# Side-chain replacements in a nanobody against a DUF86 protein

The target is a DUF86 domain-containing protein from Acetobacteraceae.

Target sequence: MGRRGTRERLEDIRAAAEDALAFAGELDEAAFAVLAETDRRTYRALKNALAEIGEAVKLLPPDLLGRHPGVDWRGWAGLRDLVSHQYFSLELPRLRPAVADELPFLLAAVRAELGDATHEA

Starting nanobody (VHH), numbered sequentially along the chain: QVQLVESGGGLVQPGGSLRLSCVDSRSDLSRYTSNWYRQAPGKERELVAALGLFDIADYADSVKGRFTISRDNAKNTVYLQMRDLKPEDTAVYYCNLKRRGSREEGPWGQGTQVTVSS

All structures and effects reported here come from computational predictions of the interface, not from measurements.

## 1. F54I and D55Q

The CDR2 replacements F54I and D55Q are predicted to be neutral together, so the starting design remains the baseline. Binder F54 lies against target G75, W76, L79, L82, L95 and A98. In a shifted pose, the smaller I54 loses the leucines but reaches target E102 and makes a backbone hydrogen bond with D72. Q55 trades a salt bridge to target R94 for a backbone hydrogen bond. Gains and losses appear to cancel.

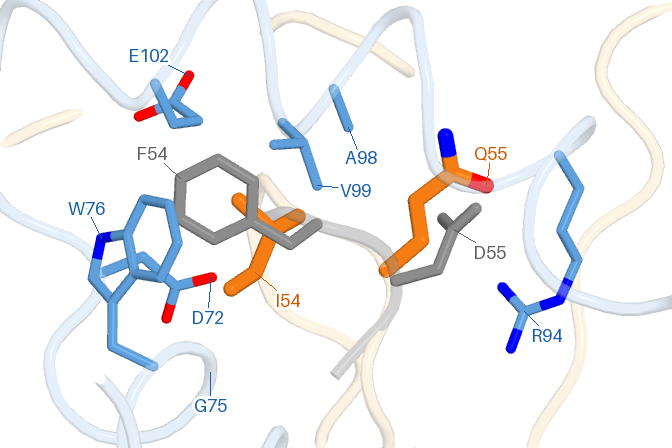
F54I and D55Q near target D72, W76, R94 and E102, with the old binder laid onto the new pose, old side chains gray, new ones orange and target residues blue. Here and below, any dashes link polar atoms that lie close in one sampled model; only those that persist from model to model count as bonds in the text.

## 2. K98Q and R100W

With K98Q and R100W in CDR3, predicted affinity falls sharply. In the baseline, binder K98 only grazes target P69, whereas R100 rests against target D72 and forms a salt bridge with E102. The candidate has no reliable pose. Putting a bulky, uncharged ring beside two carboxylates is a plausible cause, although K98Q may contribute.

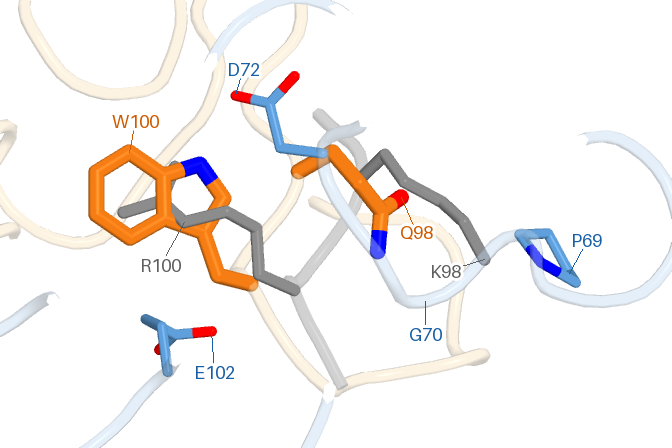
R100W and K98Q beside target P69, G70, D72 and E102.

## 3. G52V and G101N

G52V in CDR2 and G101N in CDR3 are predicted to strengthen binding, and both enter the baseline. Binder G52 hardly reaches target D72, while V52 adds a compact side chain against target R74 and G75. N101 keeps the main-chain hydrogen bond to target G70, adds a hydrogen bond to E102 and contacts F105. Either replacement could account for the gain.

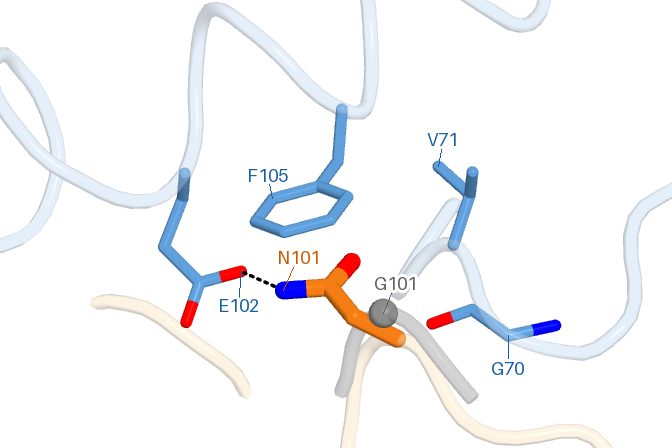
G101N with target G70, V71, E102 and F105.

## 4. V52I and D55S

The candidate carrying V52I and D55S in CDR2 is expected to be a weaker binder than the baseline. I52 meets target R74 and G75 just as valine does, finding no new partner. The short, neutral S55 gives up the salt bridge to target R94. That loss is the likelier explanation, although the two replacements are not tested separately.

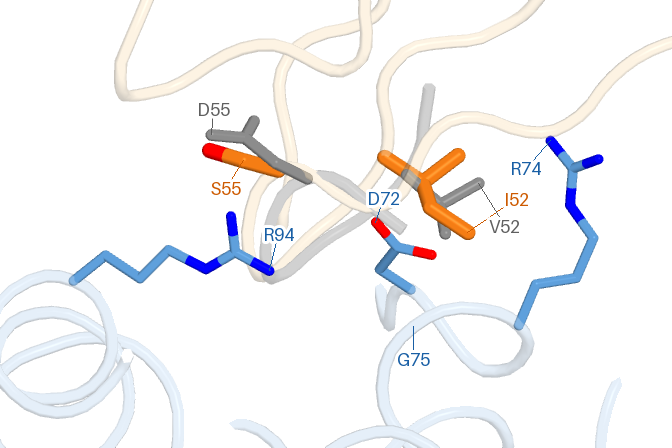
V52I and D55S with target D72, R74, G75 and R94.

## 5. N35E and N101F

The predicted effect of N35E in CDR1 with N101F in CDR3 is negative. E35 turns a marginal contact with target R74 into a salt bridge. F101 lies against target G70, V71, E102 and F105, but the hydrogen bonds to G70 and E102 disappear. Their loss may outweigh the new charge pair.

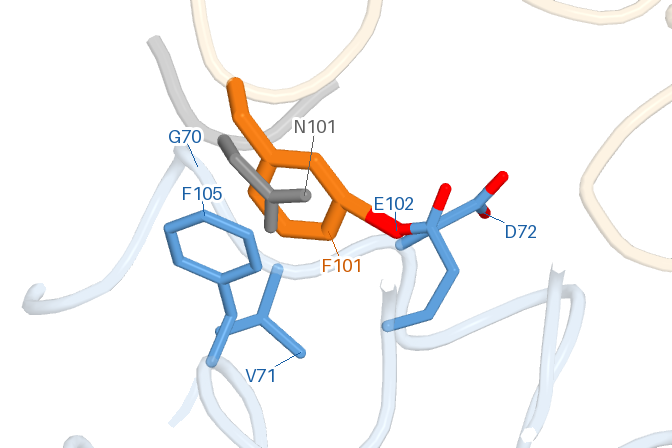
N101F among target G70, V71, E102 and F105.

## 6. L53G and S102N

L53G in CDR2 and S102N in CDR3 are predicted to be strongly deleterious together. Baseline L53 makes a backbone hydrogen bond with target D72 and fits against D72, W76 and E102, while binder S102 merely brushes target G70. The candidate cannot be placed with confidence. Glycine removes the leucine's bulk and probably loosens the loop, though S102N may share responsibility.

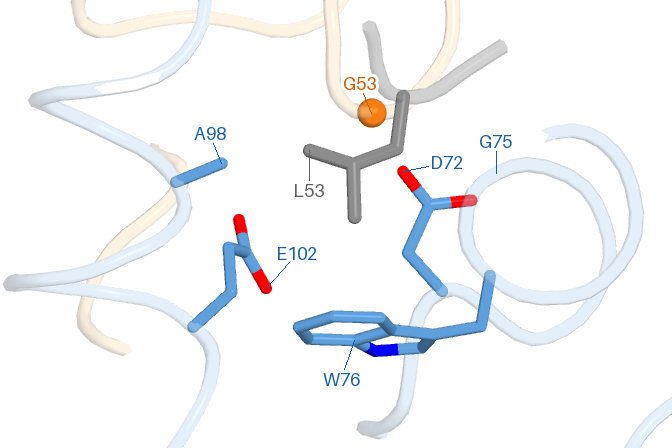
L53G near target D72, W76 and E102.

## 7. T33V and L53F

Predicted affinity falls steeply when T33V in CDR1 accompanies L53F in CDR2. Valine resembles threonine in shape but lacks the hydroxyl needed for its hydrogen bond to target D72. Phenylalanine may be too large for the leucine's place beside target W76. Without a dependable pose, both explanations remain inferences.

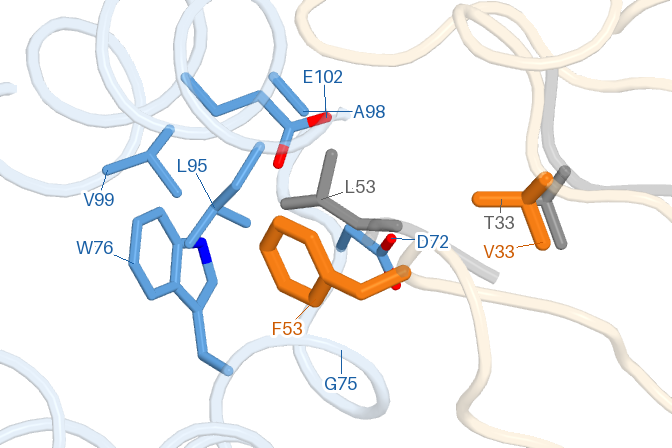
L53F and T33V with target D72, G75, W76 and E102.

## 8. L53P and S102V

Combining L53P in CDR2 with S102V in CDR3 is predicted to weaken binding greatly. No convincing arrangement of the complex emerges. Proline restricts the backbone and has no amide hydrogen, so it could disrupt the bond between binder position 53 and target D72. Binder S102 has little contact to lose, but valine could alter its loop.

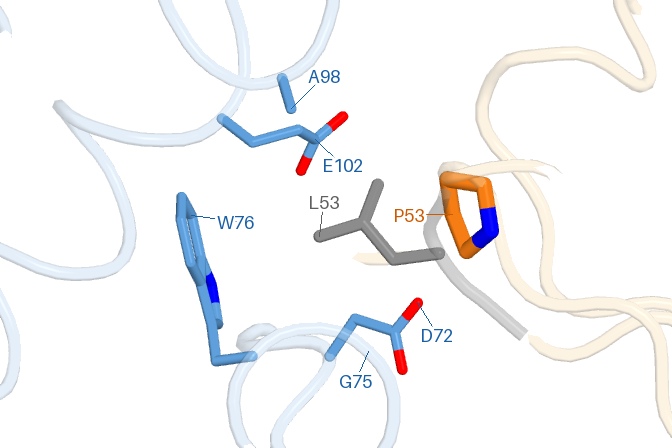
L53P beside target D72, W76 and E102.

## 9. R100G and N101D

The CDR3 pair R100G and N101D has a large negative predicted effect. Glycine removes the arginine that pairs with target E102, and aspartate puts a negative charge where binder N101 hydrogen-bonds to that same glutamate. The pose is uncertain, but attraction to this acidic patch plausibly gives way to repulsion.

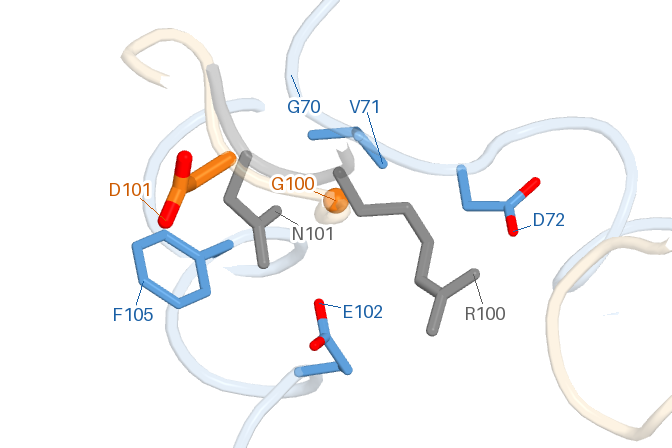
N101D and R100G near target G70, D72, E102 and F105.

## 10. R100Q and S102T

With R100Q and S102T in CDR3, the nanobody is expected to be a much weaker binder. Q100 scarcely reaches target E102, the arginine's salt-bridge partner, and T102 makes no consistent contact. Hydrogen bonds from binder T33 to target D72 and from binder N101 to target G70 also vanish. A polar but uncharged side chain seems insufficient at position 100.

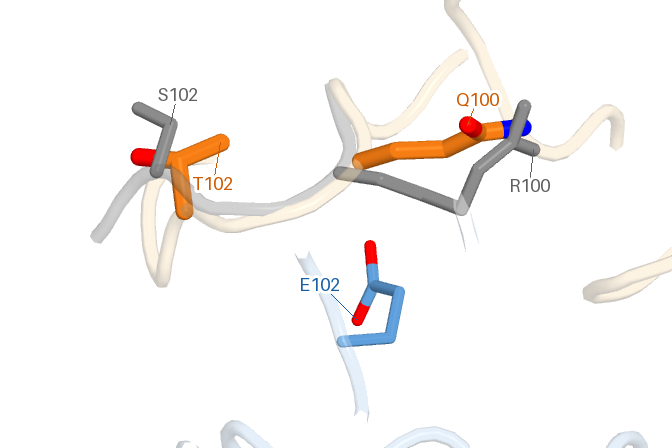
R100Q and S102T near target E102, with the old binder laid onto the new pose.

## 11. L53G and N101Q

L53G in CDR2 with N101Q in CDR3 is predicted to be deleterious. G53 retains the backbone hydrogen bond to target D72 but loses the leucine's contacts with D72, W76 and E102. Q101 still engages target E102 and F105, without the main-chain bond to G70. The penalty is smaller than in candidate 6, suggesting that the accompanying replacement influences how L53G fares.

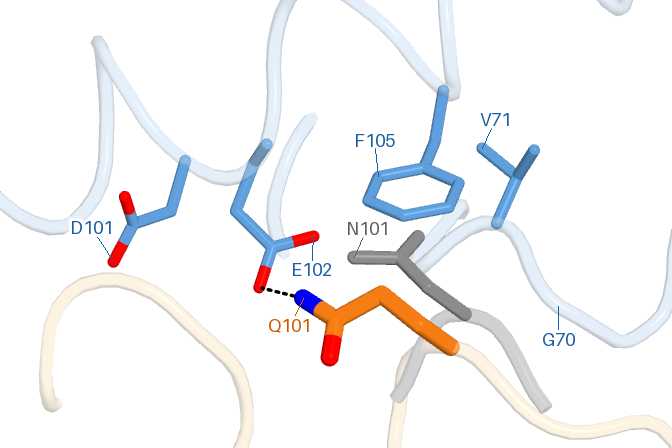
N101Q with target G70, V71, E102 and F105.

## 12. R100H and N101L

Predicted affinity falls markedly with R100H and N101L in CDR3. Histidine is shorter than arginine and mostly uncharged, making it a poor salt-bridge partner for target E102. Leucine cannot reproduce the asparagine's side-chain hydrogen bond to that residue. Both losses may matter, but the modelled pose is too uncertain to confirm them.

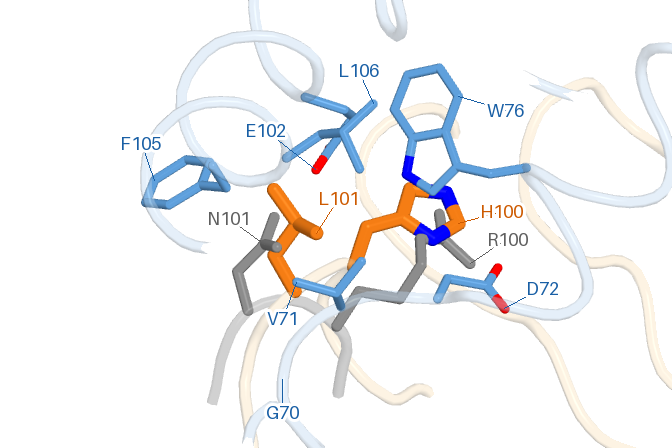
N101L and R100H among target G70, D72, E102 and F105.

## 13. D58E and R100K

D58E in CDR2 and R100K in CDR3 are together predicted to weaken binding substantially. E58 preserves the salt bridge to target R74. K100 touches target E102 but forms no salt bridge and leaves D72, which also loses its hydrogen bond to binder T33. Positive charge alone appears inadequate; arginine's reach and broad guanidinium group probably matter.

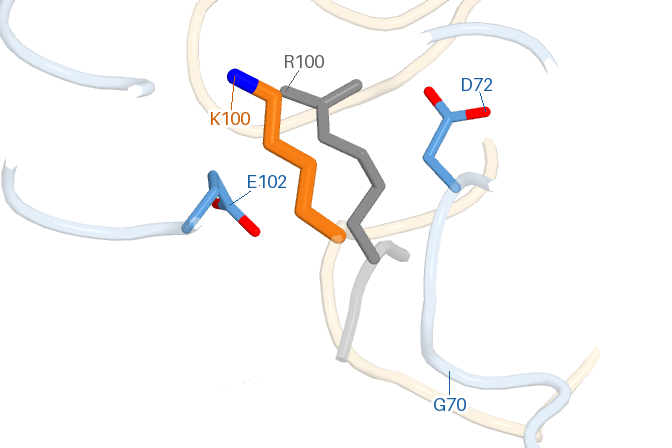
R100K beside target G70, D72 and E102.

## 14. N35D and N101G

N35D in CDR1 with N101G in CDR3 is predicted to be beneficial, and this candidate becomes the baseline. Where N35 makes only marginal contact, D35 forms a salt bridge with target R74, while binder D58 loses its own. The restored G101 gives up target E102 and F105 but keeps the main-chain bond to G70, and binder K98 and R103 settle against target P69. The asparagine's contacts at position 101 thus seem dispensable, though neither replacement can be credited alone.

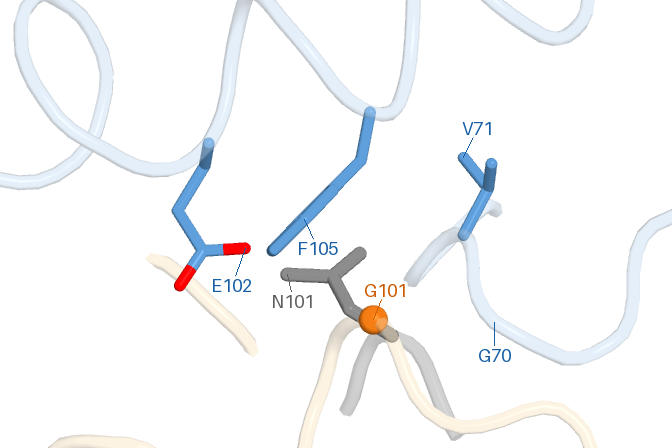
N101G with target G70, V71, E102 and F105.

## 15. V52S and R103K

For V52S in CDR2 with R103K in CDR3, the predicted effect is strongly negative. The small, polar S52 loses valine's close fit against target R74 and G75. K103 stays on target P69 but lacks arginine's hydrogen bond to the backbone of target R67. Binder D35 and T33 also lose their bonds to target R74 and D72, suggesting a wider disturbance.

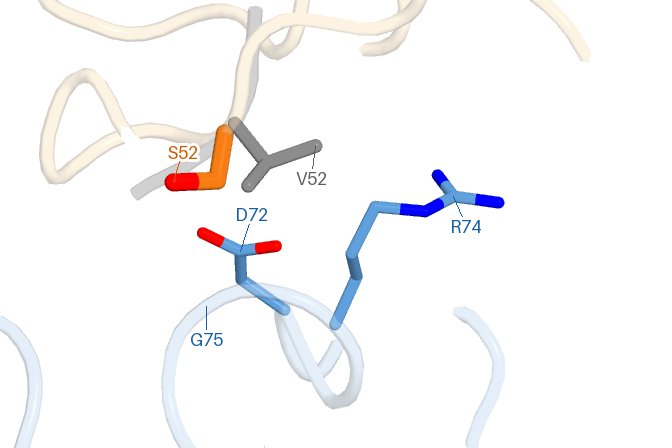
V52S near target D72, R74 and G75.

## 16. R100I and S102T

R100I and S102T in CDR3 are expected to give a far weaker binder. Baseline R100 now forms salt bridges with both target D72 and E102; the nonpolar I100 merely touches E102, and binder T102 has no stable partner. As the pose shifts, target R74 switches from binder D35 to D58, and binder T33 releases target D72. Loss of the arginine is again the probable cause.

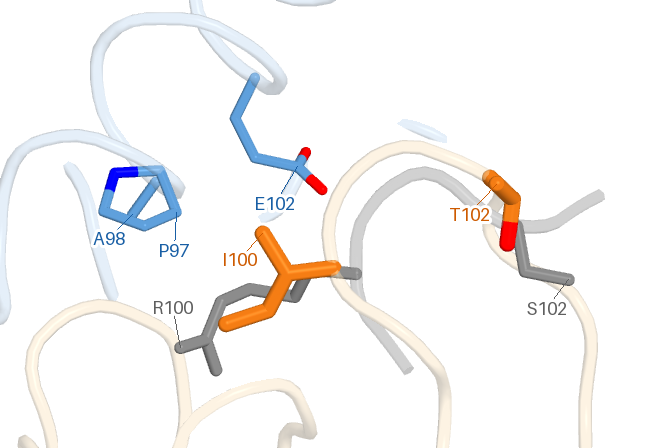
R100I and S102T near target P97, A98 and E102, with the old binder laid onto the new pose.

## 17. S34A and R100G

S34A in CDR1 with R100G in CDR3 is predicted to be severely deleterious. Binder S34 has no persistent target contact, whereas removing the R100 side chain eliminates salt bridges to target D72 and E102. The candidate yields no trustworthy pose, and its resemblance to candidate 9 points toward R100G.

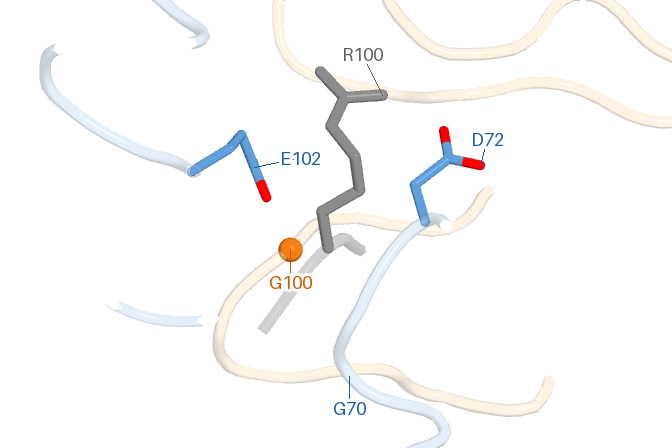
R100G beside target G70, D72 and E102.

## 18. T33Q and L53F

With T33Q in CDR1 and L53F in CDR2, predicted affinity falls far below the baseline. Glutamine can form hydrogen bonds but may be too long to reproduce threonine's bond to target D72, and phenylalanine may crowd target W76. As in candidate 7, the pose is unresolved and the two positions' effects cannot be separated.

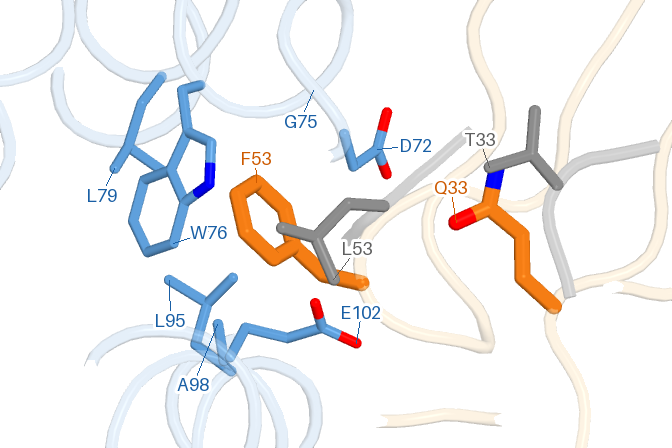
L53F and T33Q with target D72, G75, W76 and E102.

## Final design and target preferences

Candidate 14 is the best design overall. It differs from the start only by N35D and G52V and is expected to be a much stronger binder, with moderate confidence in the modelled interface.

Final sequence: QVQLVESGGGLVQPGGSLRLSCVDSRSDLSRYTSDWYRQAPGKERELVAALVLFDIADYADSVKGRFTISRDNAKNTVYLQMRDLKPEDTAVYYCNLKRRGSREEGPWGQGTQVTVSS

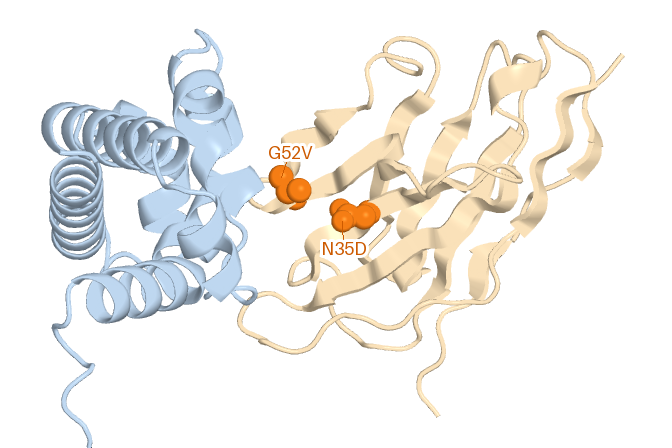
The final complex, with the target pale blue, the binder pale orange and the N35D and G52V side chains as orange spheres.

The predictions favor a hydrophobic CDR2 surrounded by complementary charges. Binder V52 covers target R74 and G75, L53 lies against target W76, and F54 reaches the target's L79, L82 and L95. Isoleucine at position 54 is tolerated alongside D55Q. Aspartates at binder positions 35 and 55 suit target R74 and R94, respectively.

Opposite target D72 and E102, the predictions favor arginine at binder position 100, supported by the T33 hydroxyl. Glycine or asparagine at position 101 allows the main-chain bond to target G70, and binder R103 holds target R67 and P69.

The predictions argue most consistently against replacing R100, even with lysine, or changing L53 to glycine, proline or phenylalanine. They also disfavor candidates that replace T33, put serine at position 52 or 55, or make position 101 bulky or acidic. Because every candidate carries two replacements, these single-position preferences remain inferences.